The target is glutaredoxin-related protein 5, mitochondrial, from Neoptera.

Target sequence: MSGKLILRQLLRQGIVAQRMPMFKRFESATTASGATNFNKDTLKQLVNTNKVVIFMKGNPEAPKCGFSNAVVQILRMHGVQYDAHDVLQSDELRQSIKEFSDWPTIPQVYINGEFVGGCDILLQMHQSGDLIEELKKVGIESILLKEADNKDNTKAD

Starting binder sequence: PPHYSRREIRRLARRARRLLRRGRADEAMAIIIDLLYIAQNQPPRMKAEIEAMILALIAMMPKEEPD

Folding the sequences together gives this model.
Amino acid sequence: MSGKLILRQLLRQGIVAQRMPMFKRFESATTASGATNFNKDTLKQLVNTNKVVIFMKGNPEAPKCGFSNAVVQILRMHGVQYDAHDVLQSDELRQSIKEFSDWPTIPQVYINGEFVGGCDILLQMHQSGDLIEELKKVGIESILLKEADNKDNTKAD
Amino acid sequence: PPHYSRREIRRLARRARRLLRRGRADEAMAIIIDLLYIAQNQPPRMKAEIEAMILALIAMMPKEEPD
Repeated sequence: MSGKLILRQLLRQGIVAQRMPMFKRFESATTASGATNFNKDTLKQLVNTNKVVIFMKGNPEAPKCGFSNAVVQILRMHGVQYDAHDVLQSDELRQSIKEFSDWPTIPQVYINGEFVGGCDILLQMHQSGDLIEELKKVGIESILLKEADNKDNTKAD
Repeated sequence: PPHYSRREIRRLARRARRLLRRGRADEAMAIIIDLLYIAQNQPPRMKAEIEAMILALIAMMPKEEPD
């Protein structure tokens, strides 16, 4: 029974957040239904609030879809600090960010204000090592880079 | 320390493929996340093999995100 699925244990244990609901945090720009609050200028500011900014379903403590969860987990593996915006708090944000990036799906990842891609692209970058390099370009040292340097030491297979 | 055999890893990948073919992408993604963590703790050859399995699974993912 206690199958050695340590990853499942970590995912379960880390999600139990008893804090206040945070769904109103993402309304700081507007609460109105007619909103131009997520116009191009506002979204450009949002994607530049941190070196890494994501738009996801749910929040990092409680992702609401598997694709958003995968992005969160990849960023956690790299030790990256980022800002996250829950598009389920605002249909307008959800639609506007898709138009802003010209990308039809959530999640979306921005590095240094530039759209990088969604879940599948971030996964590919993680696997290829390109994500480590992109993070380095913006002054973020991935913890996977340190571990690779210390352990692999270029040991060939 | 926990040990995943090649056979167990391949079984996980096969299950994820079946889930993807049946349109159960969220459940498949949970397995992909497990494989990501497993790969980090493997020797380079096994890590590369798992990473190849993950890339093949990603190629099967739907282009549009399910709710």

Every structure and binding effect described here, however plausible, is computed and not measured.

### Trial 1: positions 51 and 55

What happens when E51→N and L55→R are made together in the starting binder, which serves as the first template? Both positions are on the binder's helix 3. E51 packs against the target's Q127, and L55 lies against the target's Q124 and Q127.

Result: the pair is predicted to be helpful, and it becomes the new template. N51 still packs on Q127 and now hydrogen-bonds to it, while R55 only grazes that residue. The binder shifts in its pose, and E65 loses its packing on the target's K57, C65 and F67. An amide probably suits the polar Q127 better than a carboxylate, but the two substitutions were not separated here.

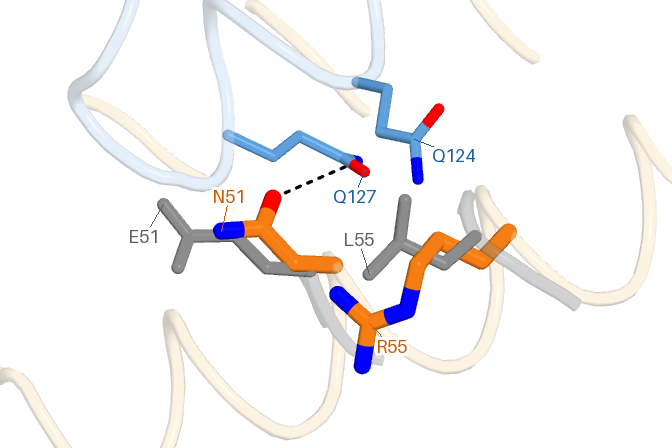
Close-up of E51→N and L55→R near the target's Q124 and Q127, with the old side chains gray, the new ones orange and the target's residues blue. Throughout, dashed lines are the polar contacts of just the one model drawn; the description keeps to bonds found in a majority of the models.

### Trial 2: position 62

Does P62→M change how the end of helix 3 meets the target? In the template, P62 makes only slight contact with the target's F67.

Result: the substitution scores above the template and is carried forward. M62 packs on both F67 and D120 of the target. The pose moves again, at some cost: D26 loses its hydrogen bond to the backbone of G66, L36 its packing on L123, and E64 its packing on T105. Methionine's longer nonpolar side chain likely offers F67 more surface than proline can.

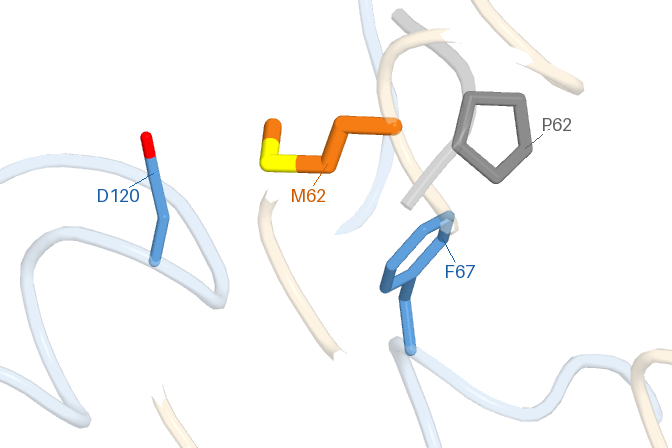
Close-up of P62→M near the target's F67 and D120.

### Trial 3: position 62

Could an aromatic, more polar side chain do the same job, as in M62→H? The methionine it replaces packs on the target's F67 and D120.

Result: computed binding goes down, and the template stays as it was. H62 hydrogen-bonds to D120 and packs on it, but no longer packs on F67. L36 regains its contact with L123, which does not make up the difference. The likely reason is the lost nonpolar contact with F67, which the new polar bond does not repay.

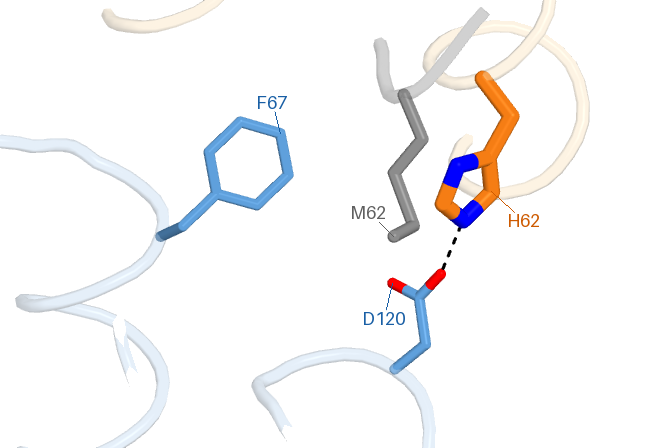
Close-up of M62→H near the target's F67 and D120.

### Trial 4: positions 37 and 62

How does the template respond to Y37→F on helix 2 combined with M62→Q on helix 3? Y37 hydrogen-bonds to the target's Q73 and packs on M77; M62 covers F67 and D120.

Result: this double substitution is predicted to destabilize the complex by a large margin, so the template is kept. F37 still packs on M77 but has no hydroxyl with which to bond Q73. Q62 packs on F67 and hydrogen-bonds to D120. The missing hydroxyl may explain part of the drop, though the share of each substitution is unknown.

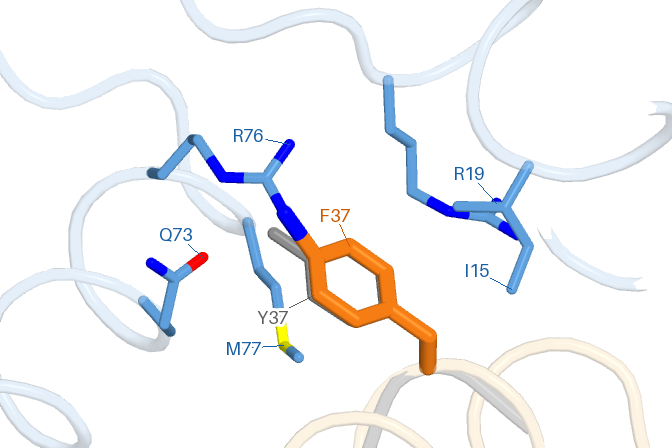
Close-up of Y37→F near the target's I15, R19, Q73, R76 and M77, with the old binder laid onto the new pose.

### Trial 5: positions 37 and 61

What if Y37→F is paired instead with M61→W, near the end of helix 3? Y37 makes the same contacts as before, with Q73 and M77, and M61 packs on the target's F67.

Result: the variant is far inferior by the score, and the template does not change. F37 again keeps M77 and loses the bond to Q73. W61 touches more of the target than M61 did, packing on G66 as well as F67. Extra aromatic contact evidently does not rescue the pair; tryptophan's bulk may be a burden here, but this trial cannot separate it from the loss at position 37.

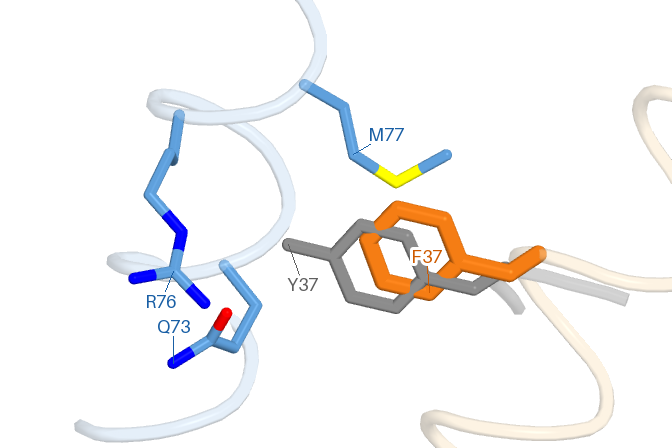
Close-up of Y37→F near the target's Q73, R76 and M77.

### Trial 6: positions 55 and 65

Is one positive side chain as good as another at position 55? The trial makes R55→K on helix 3 together with E65→G in the loop that follows. R55 hydrogen-bonds to the target's Q127, and E65 makes faint contact with F67.

Result: computed binding goes down sharply, and the template stands. K55 only brushes Q127, without the hydrogen bond, and G65 has no lasting contact with the target. L36 gains packing on L123. Since lysine keeps the charge, charge alone is probably not what arginine contributes, but the glycine may share the blame.

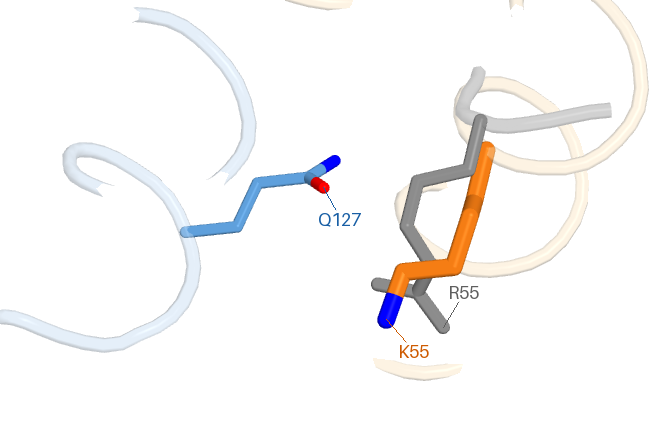
Close-up of R55→K near the target's Q127.

### Trial 7: position 67

Does the negative charge on the binder's last residue matter, or can D67→N replace it? In the template, D67 sits in the terminal loop and lightly touches the target's K57 and T105.

Result: the substitution is predicted to be harmless, scoring about level with the template, which is retained. N67 forms a hydrogen bond between its own backbone and that of the target's I106. Because the aspartate made only light contact in this pose, removing its charge probably costs little.

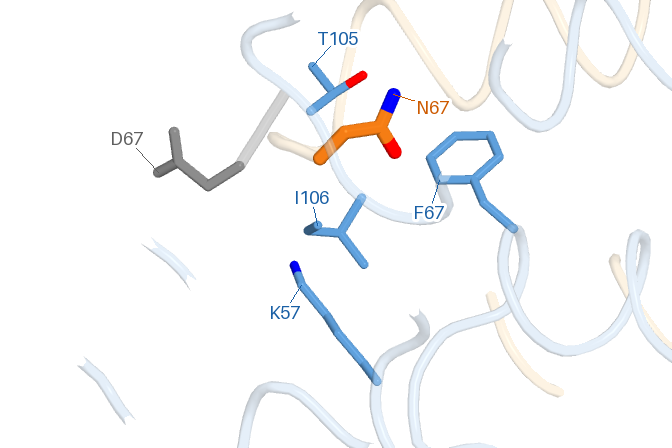
Close-up of D67→N near the target's K57, F67, T105 and I106, with the old binder laid onto the new pose.

### Trial 8: positions 33 and 51

What do I33→S on helix 2 and N51→Y on helix 3 do in combination? I33 packs on the target's N69 and Q73. N51 packs on Q127 and bonds to it through both its side chain and its backbone.

Result: the pair is predicted to be strongly harmful, and the template remains. The model does not settle on a reliable placement for this variant, so no new contacts can be read from it. Serine gives up most of isoleucine's nonpolar surface, and tyrosine is much larger than asparagine; either change could contribute.

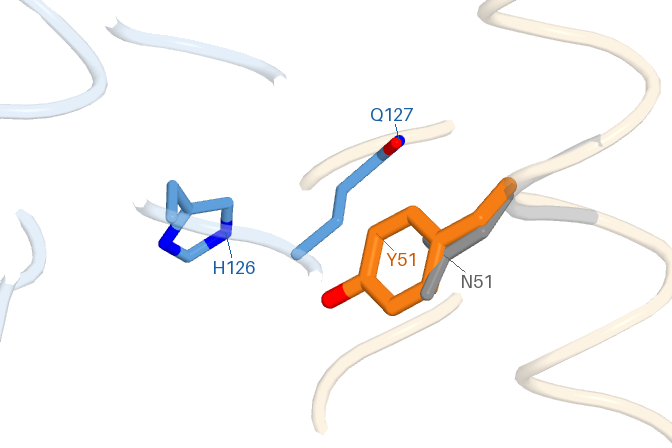
Close-up of N51→Y near the target's H126 and Q127, with the variant laid onto the earlier design's pose.

### Trial 9: positions 54 and 66

Can a larger aromatic residue serve on helix 3, as in I54→Y, when P66→H is made in the loop as well? I54 packs on the target's L123, and P66 has no steady contact.

Result: far below the template in score, the variant is set aside. Y54 packs on both L123 and Q127, and H66 still touches nothing steadily. The pose shifts, however; Q40 loses its hydrogen bond to H126, and N51 its backbone bond to Q127. Tyrosine's size may disturb these neighbors, though the loop substitution cannot be ruled out.

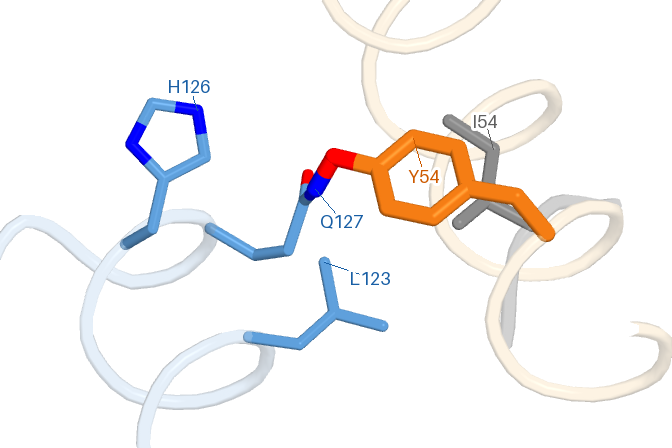
Close-up of I54→Y near the target's L123, H126 and Q127.

### Trial 10: positions 33 and 62

How does the template take a polar residue at 33 and a positive one at 62, through I33→N and M62→K? I33 packs on the target's N69 and Q73, and M62 on F67 and D120.

Result: the pair is predicted to destabilize the complex severely, leaving the template in place. K62 keeps both of its contacts and adds a salt bridge with D120. N33 packs only on Q73, and in the shifted pose Y37 loses its hydrogen bond to Q73. Contacts appear elsewhere, from M29 to N69, I58 to F67 and M61 to G66. The smaller nonpolar surface at 33 may weigh against the pair, but the substitutions remain unseparated.

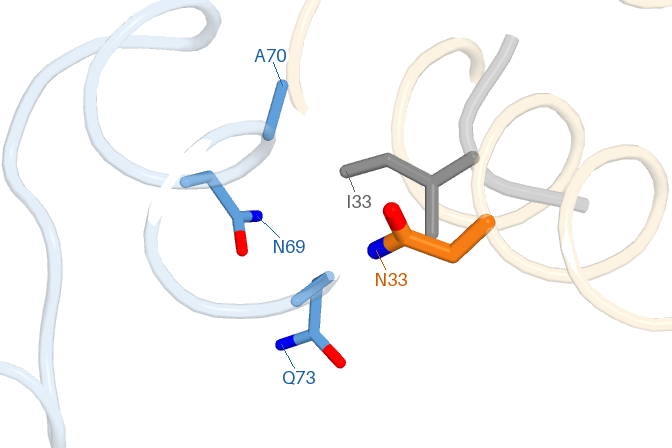
Close-up of I33→N near the target's N69, A70 and Q73.

### Trial 11: positions 22 and 62

Would an aromatic ring at 62 pair well with the target's F67? The trial joins M62→F to R22→Q, a substitution on helix 1 at a residue with no steady target contact.

Result: computed binding falls a long way, and the template is unchanged. F62 packs on F67 and D120 just as M62 did, and Q22 touches nothing steadily. Elsewhere, N51 and R55 lose their side-chain hydrogen bonds to Q127, and I54 exchanges L123 for Q127, while D26 gains a bond to the backbone of G66. The contacts at 62 do not explain the drop; the lost bonds to Q127 may be part of it.

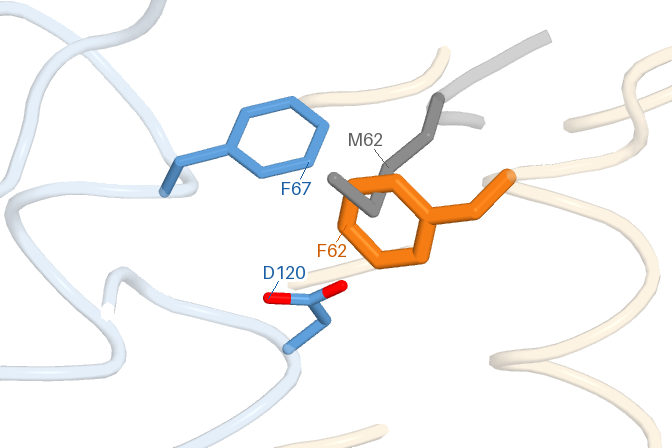
Close-up of M62→F near the target's F67 and D120.

### Trial 12: position 55

What follows from reversing the charge at position 55, with R55→E alone? The arginine hydrogen-bonds to the target's Q127.

Result: this single substitution is predicted to be very harmful, and the template holds. E55 merely skims Q127. With a shift in pose, Q40 loses both M77 and its bond to H126, and M62 loses F67; D26 gains the backbone of G66, and L36 gains L123. A negative side chain seems poorly suited to this spot, where the arginine's bond is lost.

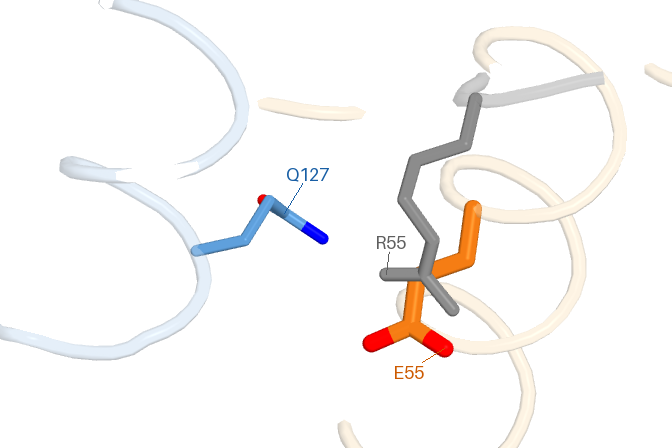
Close-up of R55→E near the target's Q127.

### Trial 13: positions 33 and 62

Do other nonpolar residues work at these two places, as in I33→M with M62→I? The template's I33 packs on the target's N69 and Q73, and its M62 on F67 and D120.

Result: the variant is much inferior by the score and is not adopted. M33 packs only on Q73, and I62 only on F67. The pose shifts, Y37 loses its bond to Q73, and L36 gains L123 and H126. Being nonpolar is apparently not enough; side-chain shape probably matters at one or both positions.

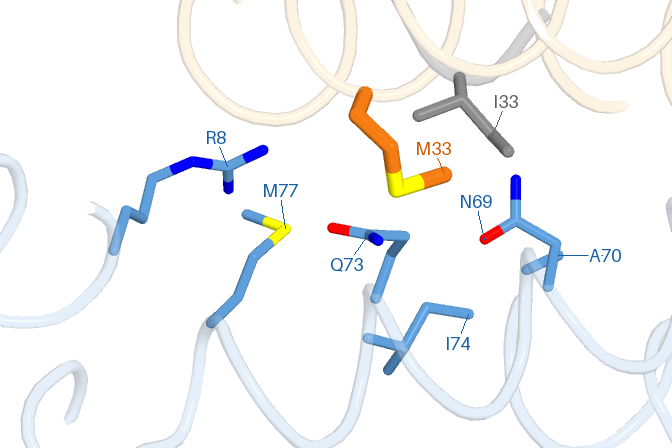
Close-up of I33→M near the target's R8, N69, A70, Q73, I74 and M77.

### Trial 14: position 51

How much does the asparagine itself contribute? N51→S, made alone, tests it. N51 packs on the target's Q127 and hydrogen-bonds to it through side chain and backbone.

Result: the serine variant scores below the template, which stays. S51 still packs on Q127, but both hydrogen bonds are gone. Serine is shorter and has no amide, so it probably cannot replace what asparagine offers this glutamine.

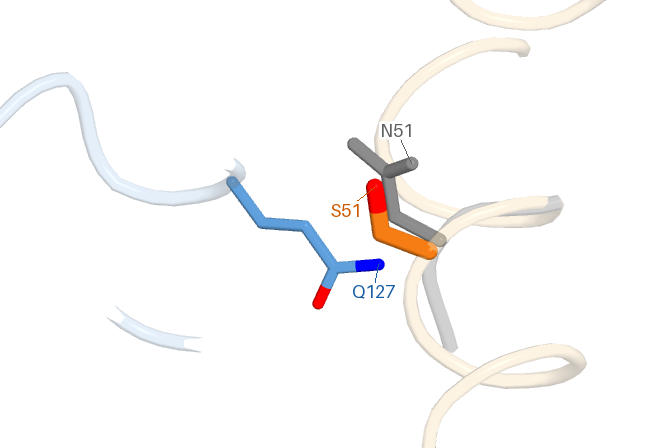
Close-up of N51→S near the target's Q127.

### Trial 15: positions 33 and 51

Is leucine, so close to isoleucine, tolerated at 33 when N51→H is made too? The substitutions are I33→L and N51→H; the originals contact N69 and Q73, and Q127, respectively.

Result: a large loss is predicted, and the template carries on. L33 packs on N69, A70 and Q73, slightly more than before. H51 packs on Q127 without the hydrogen bonds. In the shifted pose, Y37 loses its bond to Q73 and R55 its bond to Q127, while L36 gains L123 and H126. The lost polar bonds are a likelier cause than the packing at 33.

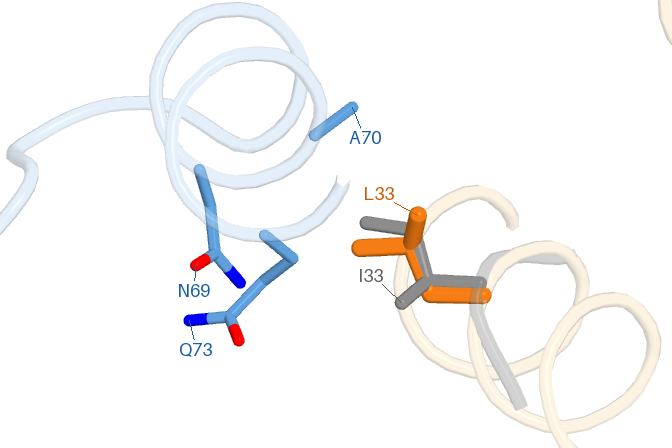
Close-up of I33→L near the target's N69, A70 and Q73, with the old binder laid onto the new pose.

### Trial 16: positions 26 and 37

What if the tyrosine at 37 gives way to a small nonpolar residue, Y37→V, alongside D26→N? Both lie on helix 2. Y37 bonds to the target's Q73 and packs on M77; D26 has no steady contact.

Result: the pair is predicted to be harmful, and the template is kept. V37 scarcely reaches M77 and cannot bond Q73, and N26 also lacks steady contact. D67 gains a backbone hydrogen bond to K57. Valine's smaller size and missing hydroxyl are the probable reason, although D26→N is not tested apart.

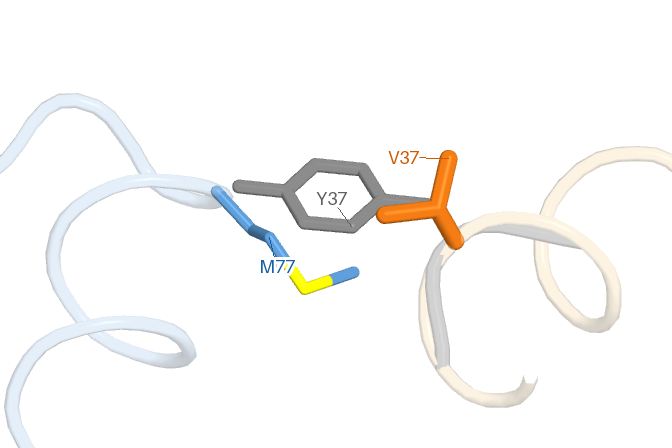
Close-up of Y37→V near the target's M77, with the old binder laid onto the new pose.

### Trial 17: positions 40 and 64

Can leucine replace polar residues at two places, through Q40→L on helix 2 and E64→L on helix 3? Q40 packs on the target's M77 and hydrogen-bonds to H126, whereas E64 has no steady contact.

Result: the pair is predicted to stabilize the complex, and it replaces the template. L40 gives up the bond to H126 but packs on M77 and L144. L64 still makes no steady contact. Nonpolar leucine probably suits M77 and L144 well, though any effect of E64→L remains unseparated.

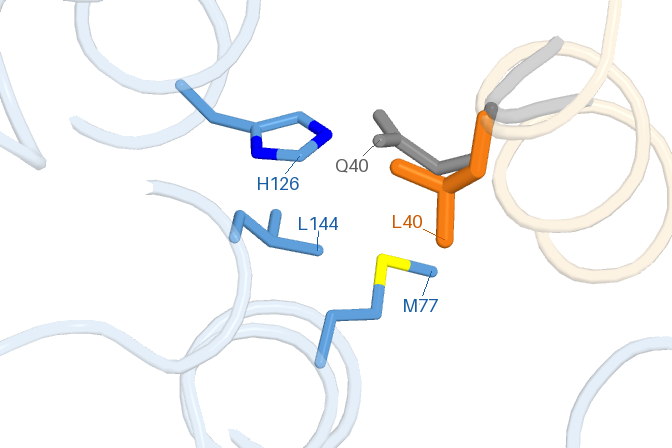
Close-up of Q40→L near the target's M77, H126 and L144, with the old binder laid onto the new pose.

### The best design

Which design leads after the last trial? It is the one carrying E51→N, L55→R, P62→M, Q40→L and E64→L, and it is predicted to be far better than the starting binder.

Final binder sequence: PPHYSRREIRRLARRARRLLRRGRADEAMAIIIDLLYIALNQPPRMKAEINAMIRALIAMMMKLEPD

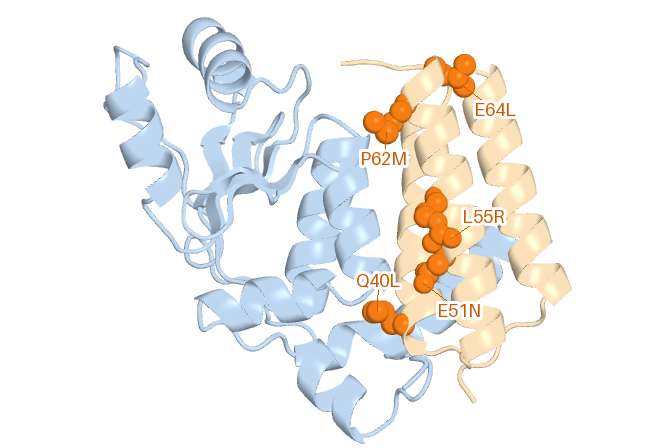
The whole final complex, with the target pale blue, the binder pale orange and the side chains that differ from the start shown as orange spheres.

### What this target wants from a binder

Which positions carry the interface? On helix 2 they are M29, I33, L36, Y37 and L40, which run along the target from G66 and F67 to M77 and L144. On helix 3 they are N51, I54, R55, I58, M61 and M62, which meet Q127, L123, F67 and D120.

What does each need? The predictions favor asparagine at 51, where serine alone is worse, and arginine at 55, where glutamate alone is much worse; both residues hydrogen-bond to Q127. At 62 they favor methionine over proline and histidine, each compared singly. Tyrosine at 37 combines a bond to Q73 with packing on M77, and every variant without its hydroxyl scores lower, though always with a partner substitution. Isoleucine at 33 is likewise the safest choice, since serine, asparagine, methionine and leucine all appear in losing pairs. Leucine at 40 looks favorable beside M77 and L144, with the same doubt about its partner.

What should be avoided? Above all, a negative charge at 55 and the loss of the bonds to Q127. Larger aromatic residues at 54 and 61 add contacts yet appear only in losing pairs, so more contact is no guarantee of a better score. The end of the chain is more forgiving: D67 can become asparagine with little predicted change.